Side-chain replacements in a nanobody modelled against a DUF2461 protein

The target was a DUF2461 domain-containing protein from a Clostridiales bacterium. The site comprised strands bearing aromatic and charged side chains, together with neighbouring loops and helices. All structures, and every gain, loss or lack of change described here, were computed rather than measured.

Target sequence: MTRMFQGFTEETIRFFLDIRFHNEVSFYRAHEDEYRKHVKEPFYQFIDSLAETMLSISPDIETRPSKCLARLRRDTRFTKDKSPFRDHLWLLFRRGGEMREGSVMYWFELGPDRLVWGLGFWGQNRPAMDALRKRMEEKPQEVRKVLRQCGIPDDTLHLFGDSYQRMKPPAGMPLELAMLYPLKEIYVQRVNIPFEACYQSSLSEIVAKDFLRLKPLYLLLRSAADEGRAQLDA

Starting nanobody (VHH) sequence: QVQLVESGGGLVQPGGSLRLSCAASGFTFSKYDMNWYRQVPGQGLEWVTSIEPLGFTNYADSVKGRFTVSRDNPKSTVSLQMNSLKPEDTGVYYCMAVRGPIDREEHWGQGTQVTVSS

Here is the predicted structure of the unmutated complex.
């Protein structure tokens, strides 16, 4: 059991800046204890602080810290940027045993230039979005209810995503659905949070509240993804 | 093709002002957090400021009250108004765009030189 989350620290941010400037295996090996103490351990504590909330959202969500936290080491075999280490980290919560690609997940990310969290897909999932569009056509009130239960978008949780230019919503579709209908991707992200919130132990409460608030949308998107996968198999 | 092009750098005396601009193309600008970084000679990159898609800003303590970041989503530009410049503000200023829920997507500009000296 990790200790209670007390906030990230300025040493957390300093490590990210240091590894960005000295992005080499030798630097990492010389500073590995600083990574563990100032980055990995606080992230593990943060994941543990959210675990009860995530299990209340769905009991099949993986919450073991080592399974949620991204690796610091990059896979650079097929990238232009050959820097071996990330200079920021994220954690994610998703259904255990699921393929990562296309899965619905909650995420939290911290780096020297970003403090963000939300709900969305890992990468593209056109079949899931097509399933969601079909639900908007066939059962619009069910989708509207989900958005209203979450209370989104508002000035704290904002909905994002690129749209297809040629995809037009059906005539007469309620506006709140019509603006979602042409989306290639969808994610909801916390906005308007001061960066300094990452230094406060209360960050856990803020993030947990946002994640719980998004439960109806998480379940809708997960169901759409499951339906989309089933249609490809048919 | 993704591009970020900074402009507006130059030589200025202490106490002076400059306005940097960054023009973006090849991606959906309105979905990205925009950042300014600077590289001080002999040091690493220093984060200066960020602005979210909807306009919320954060600043490094060293520039608070002197610098103002803004964005124009329809024109795909981000600007940095730098007032009360000091010699320690000297460096190459980079525009950086970032977004994504996971496996974040970053784009960096080529940089513009700012020199503050007598």
């Amino acid at each position: 059991m990790t200790r209670m989350f007390q906030g990230f620290t300025e040493e957390t941010i300093r490590f990210f800046l240091d590894i960005r400037f000295h992005n080499e295996v030798s630097f990492y090996r010389a500073h590995e204890d600083e990574y563990r103490k100032h980055v990995k351990e606080p992230f593990y504590q943060f994941i543990d602080s959210l675990a009860e909330t995530m299990l209340s959202i769905s009991p099949d969500i993986e919450t073991r810290p080592s399974k949620c936290l991204a690796r610091l080491r990059r896979d650079t075999r097929f990238t232009k940027d050959k820097s071996p280490f990330r200079d920021h980290l994220w954690l994610l919560f998703r259904r255990g045993g699921e393929m990562r690609e296309g899965s619905v997940m909650y995420w939290f990310e911290l780096g020297p230039d970003r403090l963000v969290w939300g709900l969305g897909f890992w990468g593209q999932n056109r079949p899931a979005m097509d399933a969601l569009r079909k639900r908007m056509e066939e059962k619009p009130q069910e989708v509207r209810k989900v958005l209203r239960q979450c209370g989104i978008p508002d000035d704290t949780l904002h909905l994002f995503g690129d749209s297809y230019q040629r995809m037009k919503p059906p005539a007469g579709m309620p506006l709140e659905l019509a603006m979602l209908y042409p989306l290639k991707e969808i994610y909801v992200q916390r906005v308007n949070i001061p960066f300094e919130a990452c230094y406060q132990s209360s960050l856990s409460e803020i993030v947990a509240k946002d994640f719980l608030r998004l439960k109806p949308l998480y379940l809708l998107l997960r169901s759409a993804a499951d339906e989309g996968r089933a249609q490809l198999d048919a | 093709q993704v591009q970020l092009v900074e402009s507006g750098g130059g030589l200025v005396q202490p106490g002076g002002s400059l306005r940097l601009s960054c023009a973006a193309s090849g991606f959906t600008f309105s979905k990205y957090d925009m950042n300014w970084y600077r590289q001080v000679p002999g040091q690493g990159l220093e984060w200066v400021t960020s602005i979210e898609p909807l306009g919320f800003t954060n600043y490094a303590d060293s520039v608070k009250g002197r610098f103002t970041v803004s964005r124009d989503n329809p024109k795909s530009t981000v600007s940095l108004q730098m007032n009360s410049l000091k010699p320690e503000d000297t460096g190459v200023y980079y525009c950086m765009a970032v977004r994504g829920p996971i496996d974040r997507e970053e784009h960096w500009g080529q940089g513009t030189q700012v020199t503050v000296s007598s």

Residues are numbered sequentially along each chain, not by an antibody scheme. Each design was compared with the parent sequence, meaning the best one up to that point.

Design 1 carried N35D+P53F, and the verdict was a large predicted loss. In the parent, Asn35 of CDR1 only grazed the target's Asp113, while Pro53 of CDR2 rested against the target's Phe160. No reliable pose emerged for the variant. Placing a carboxylate near Asp113 or exchanging a compact, rigid proline for a bulky ring could each have been responsible.

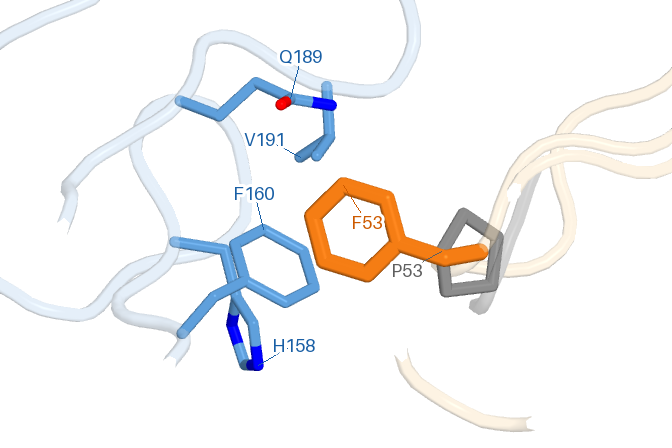
P53F laid onto the parent's pose near target His158, Phe160, Gln189 and Val191, with the old side chain gray, the new one orange and target residues blue. These views use one predicted model apiece and draw its polar contacts as dashes; the discussion ignores those that don't recur across predictions.

Once P101E+I102V was made in CDR3, the modelled interaction was severely undermined. Pro101 had packed against the target's Trp107 and Tyr187, and Ile102 against its Trp90, Leu92, Met105, Trp107 and Trp122. The variant could not be placed with confidence. A charge and a shorter side chain plausibly suited this hydrophobic surface poorly, although their effects were not separated.

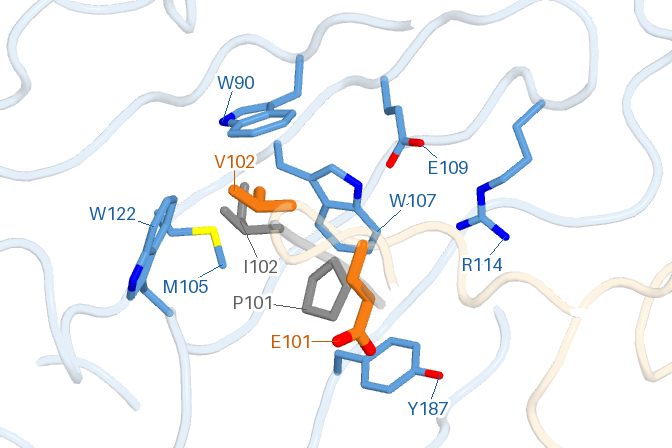
P101E+I102V laid onto the parent's pose among target Trp90, Met105, Trp107, Trp122 and Tyr187.

The binder was next changed by L54F+N58D in CDR2, and a marked impairment of predicted binding followed. Leu54 had contacted the target's His158, while Asn58 lay against the target's Phe195 and hydrogen-bonded to its backbone. No dependable pose was obtained. Aspartate lacks the amide donor of asparagine and would bring negative charge near the target's Glu196, which offered one possible explanation.

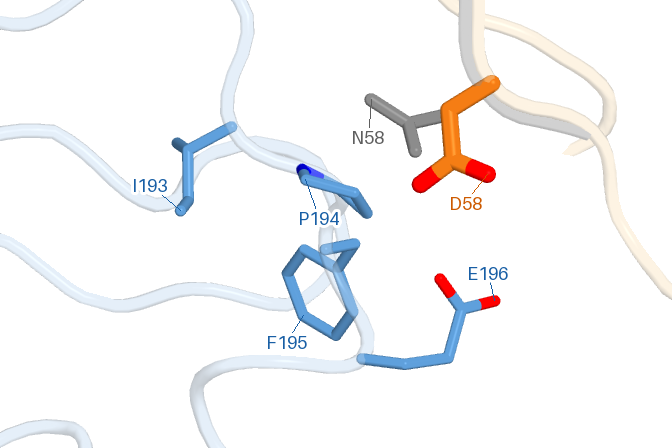
N58D laid onto the parent's pose beside target Ile193, Pro194, Phe195 and Glu196.

Once D103Q was introduced in CDR3, the nanobody became a tighter binder in the model. Asp103 had made no stable contact, whereas Gln103 packed against the target's Trp122; the binder's Met96 also gained contact with the target's Asp113. The longer, neutral side chain was probably easier to accommodate beside an indole ring than a carboxylate. This design became the parent sequence.

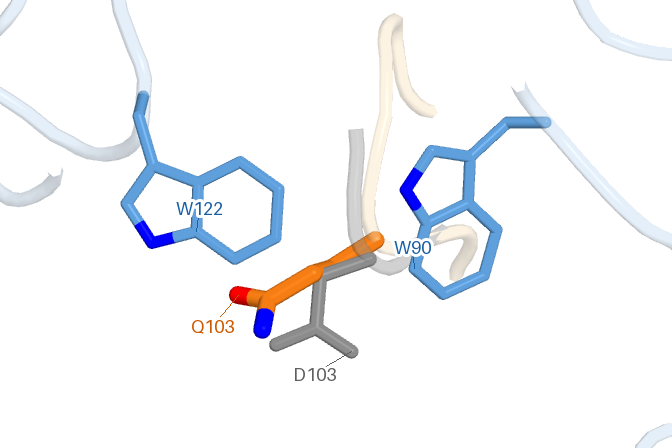
D103Q beside target Trp90 and Trp122.

In comparison to the new parent, the binder carrying I102L+R104D showed a large loss of predicted affinity. Ile102 had occupied the tryptophan-rich surface. Arg104, also in CDR3, had formed salt bridges with the target's Glu109 and Asp113 and had packed against and hydrogen-bonded to its His88, despite lying near its Arg20 and Arg114. The variant's pose was uncertain. Charge reversal would forfeit those bridges, but the altered branching at position 102 might also have mattered.

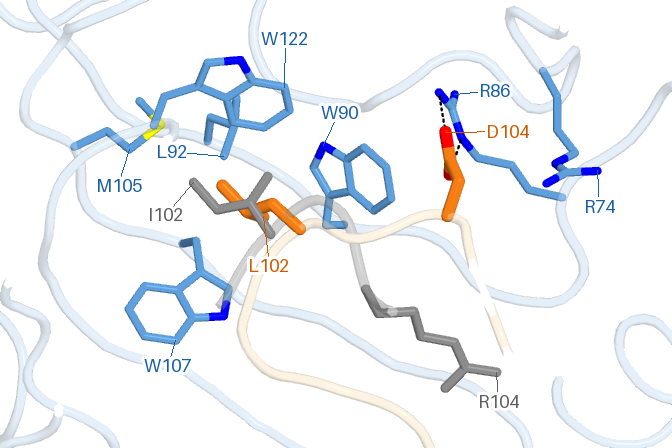
I102L+R104D with target Arg74, Arg86, Trp90, Leu92, Met105, Trp107 and Trp122.

For design 6, F56Y+R104D, the computed verdict was a large loss. Phe56 of CDR2 had lain across the target's Asn192, Ile193 and Pro194, and Arg104 had engaged the same acidic pair. Again no trustworthy pose was found. The recurrence of R104D cast suspicion on the charge reversal without clearing the hydroxyl added at position 56.

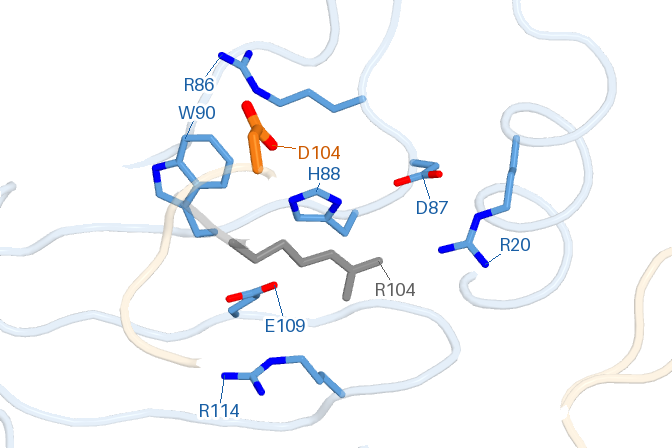
R104D laid onto the parent's pose near target Arg20, Asp87, His88, Glu109 and Arg114.

Once L54F+R99K was made, the predicted interaction was strengthened. Phe54 kept the contact that leucine had made with the target's His158. In CDR3, Arg99 had paired with the target's Glu185, whereas Lys99 paired with its Asp162; the binder's Arg104 lost its hydrogen bond to His88. A broader ring against histidine or a better-placed salt bridge might have helped. Both replacements were carried forward, and the tolerance of Phe54 here pointed to N58D as the likelier liability in design 3.

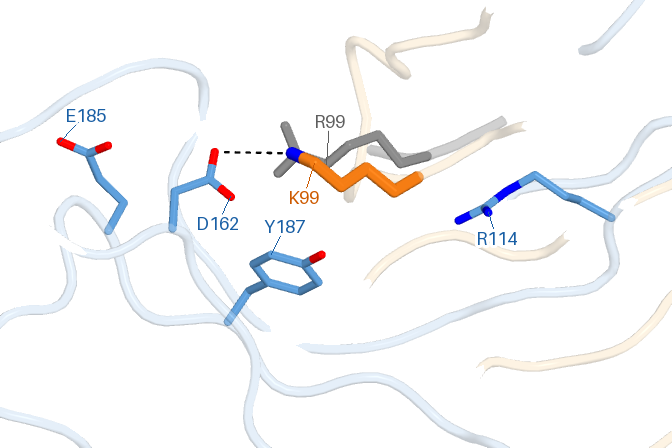
R99K among target Arg114, Asp162, Glu185 and Tyr187.

The binder was then changed by F56R+N58Y, with a severe impairment of modelled binding. Phe56 had covered the target's Asn192 to Pro194, and Asn58 had packed against its Pro194 and Phe195 while bonding to the Phe195 backbone. No convincing pose resulted. This loop may have needed a flat nonpolar ring and a small amide, and the variant offered a flexible cation and a bulky phenol instead.

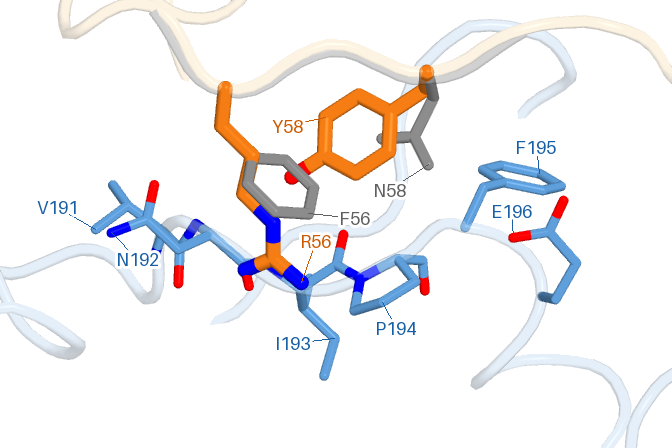
F56R+N58Y laid onto the parent's pose along the target segment from Val191 to Glu196.

Once G100P+R104N was introduced in CDR3, the nanobody was predicted to be a much weaker binder. The Gly100 backbone had hydrogen-bonded to the target's Arg114; that of Pro100 bonded instead to its Tyr187, and the residue packed against its Gln189. Asn104 retained none of the arginine's contacts. The binder's Asp33 also lost a salt bridge to Arg114, and Ile102 left Leu92 and Met105. These changes suggested a displaced loop, to which either replacement could have contributed.

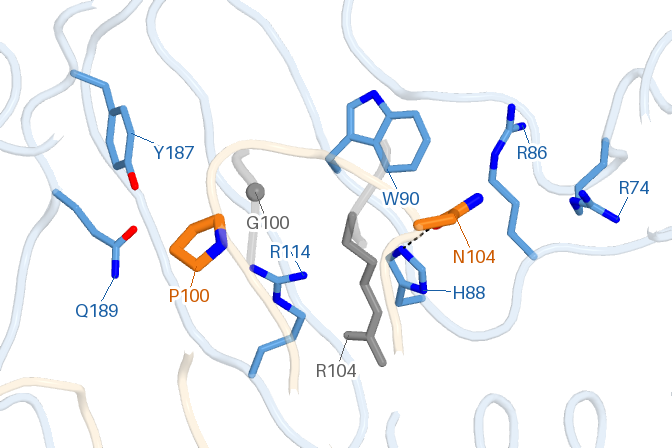
G100P+R104N, with the parent laid onto the new pose, near target His88, Trp90, Arg114, Tyr187 and Gln189.

In comparison to the parent, the binder carrying F56Q alone showed a large drop in computed affinity. Gln56 still reached the target's Asn192 but no longer covered Ile193 or Pro194, and the binder's Asn58 also lost contact with Pro194. This single replacement indicated that the ring supplied nonpolar packing that a flexible amide could not.

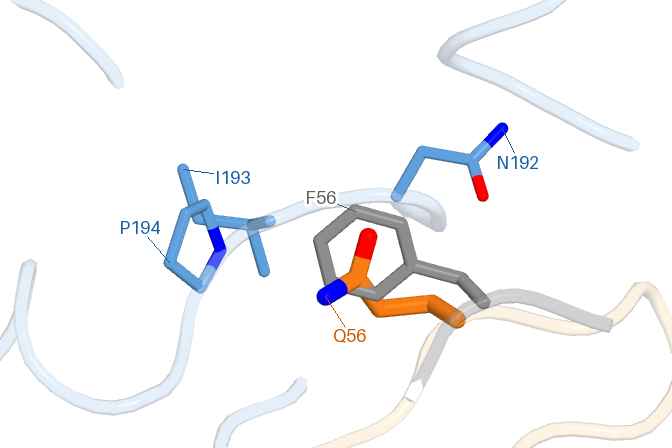
F56Q against target Asn192, Ile193 and Pro194.

Design 11 carried only G100E, and the verdict was a large predicted loss. The backbone bond to the target's Arg114 again gave way to one with Tyr187. Glu100 packed against the target's Val116 and Gln189 but came close to the like charge of its Glu109. Because proline had accompanied the same switch of partner, the need to accommodate a side chain may have shifted the loop, with repulsion adding to the cost here.

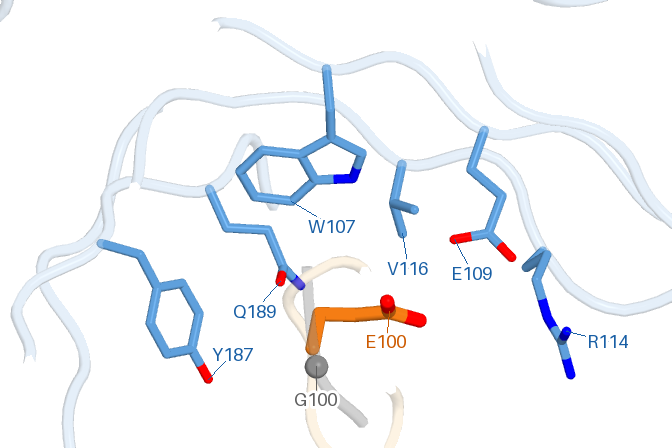
G100E among target Glu109, Arg114, Val116, Tyr187 and Gln189.

Once Y59R+I102Y was made, the modelled interaction was strengthened. Position 59 in CDR2 only brushed the target's Glu196, before and after. Tyr102 kept the packing on the target's Trp90, Met105 and Trp122 but gave up Leu92 and Trp107. It added hydrogen bonds from its backbone to His88 and Glu109, and others to the backbones of Phe121 and Gly123. Elsewhere, the binder's Asn58 gained a bond to the Ile193 backbone, and its Lys64 lost a salt bridge to Glu196. Tyrosine's combination of ring and hydroxyl was the likelier source of the gain, though it was not isolated. This design became the parent sequence.

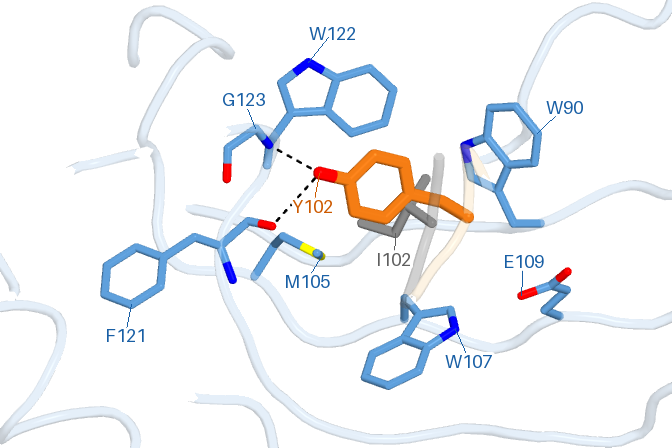
I102Y among target Trp90, Met105, Glu109, Phe121, Trp122 and Gly123.

The new parent was changed by F56Y+R104D, and predicted binding was greatly impaired. Tyr56 preserved the contacts of phenylalanine. Asp104 hydrogen-bonded to the target's His88 but exchanged the bridges to Glu109 and Asp113 for bridges to Arg74 and Arg86. The binder's Asp33, Leu45 and Gln103 lost their contacts with Arg114, Arg20 and Trp122, respectively. The new ion pairs may thus have come at the price of disturbing the wider interface.

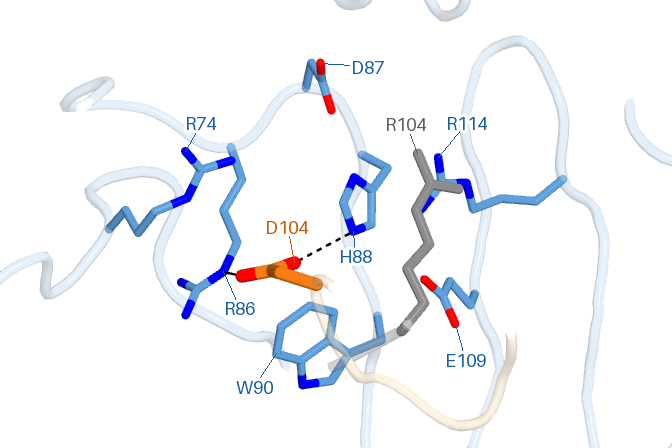
R104D near target Arg74, Arg86, His88, Glu109 and Arg114.

Once F54L+Y102P was introduced, the nanobody became a weaker binder by prediction. Phe54 had by now contacted both His158 and Phe160 of the target; Leu54 reached only His158, while the binder's Pro53 took up Phe160. Pro102 packed against the target's Trp107 and Trp122 but lost Trp90, Met105 and all of the tyrosine's hydrogen bonds. Proline has neither a hydroxyl nor a backbone NH, which probably contributed, as might the smaller side chain at position 54.

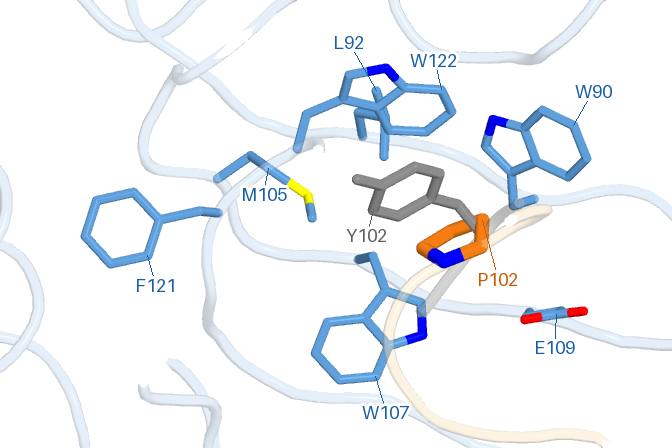
Y102P among target Trp90, Met105, Trp107, Glu109, Phe121 and Trp122.

The best design overall was design 12, carrying L54F+Y59R+R99K+I102Y+D103Q. It was predicted to bind far better than the starting nanobody, and its interface was modelled with confidence.

Final sequence: QVQLVESGGGLVQPGGSLRLSCAASGFTFSKYDMNWYRQVPGQGLEWVTSIEPFGFTNRADSVKGRFTVSRDNPKSTVSLQMNSLKPEDTGVYYCMAVKGPYQREEHWGQGTQVTVSS

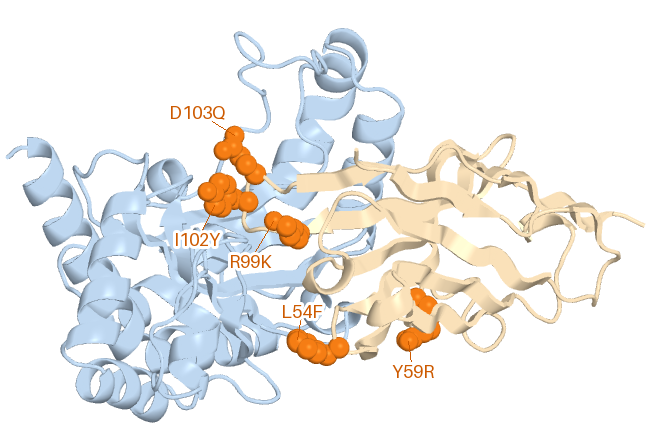
The final complex, with the target pale blue, the binder pale orange and side chains that differ from the start as orange spheres.

Taken together, the predictions favored a CDR3 that met the target's tryptophan-rich strands with a compact proline at 101, a hydrogen-bonding aromatic at 102 and a neutral amide at 103. These were flanked by Gly100, leaving its backbone free to meet the target's Arg114, and by cations at 99 and 104, facing its Asp162 and its Glu109 and Asp113, respectively. In CDR2 they favored Phe54 against the target's His158 and Phe160, Phe56 over its Ile193 and Pro194, and Asn58 along the adjoining backbone. The framework residues Tyr37, Leu45 and Trp47, never varied, supported the interface around the target's Arg20 and Asp113. The clearest things to avoid were glutamate at 100 and loss of the ring at 56. Removing Arg104, adding acid at 35, 58 or 101, and placing proline at 102 were also disfavored, though only in combination with other replacements.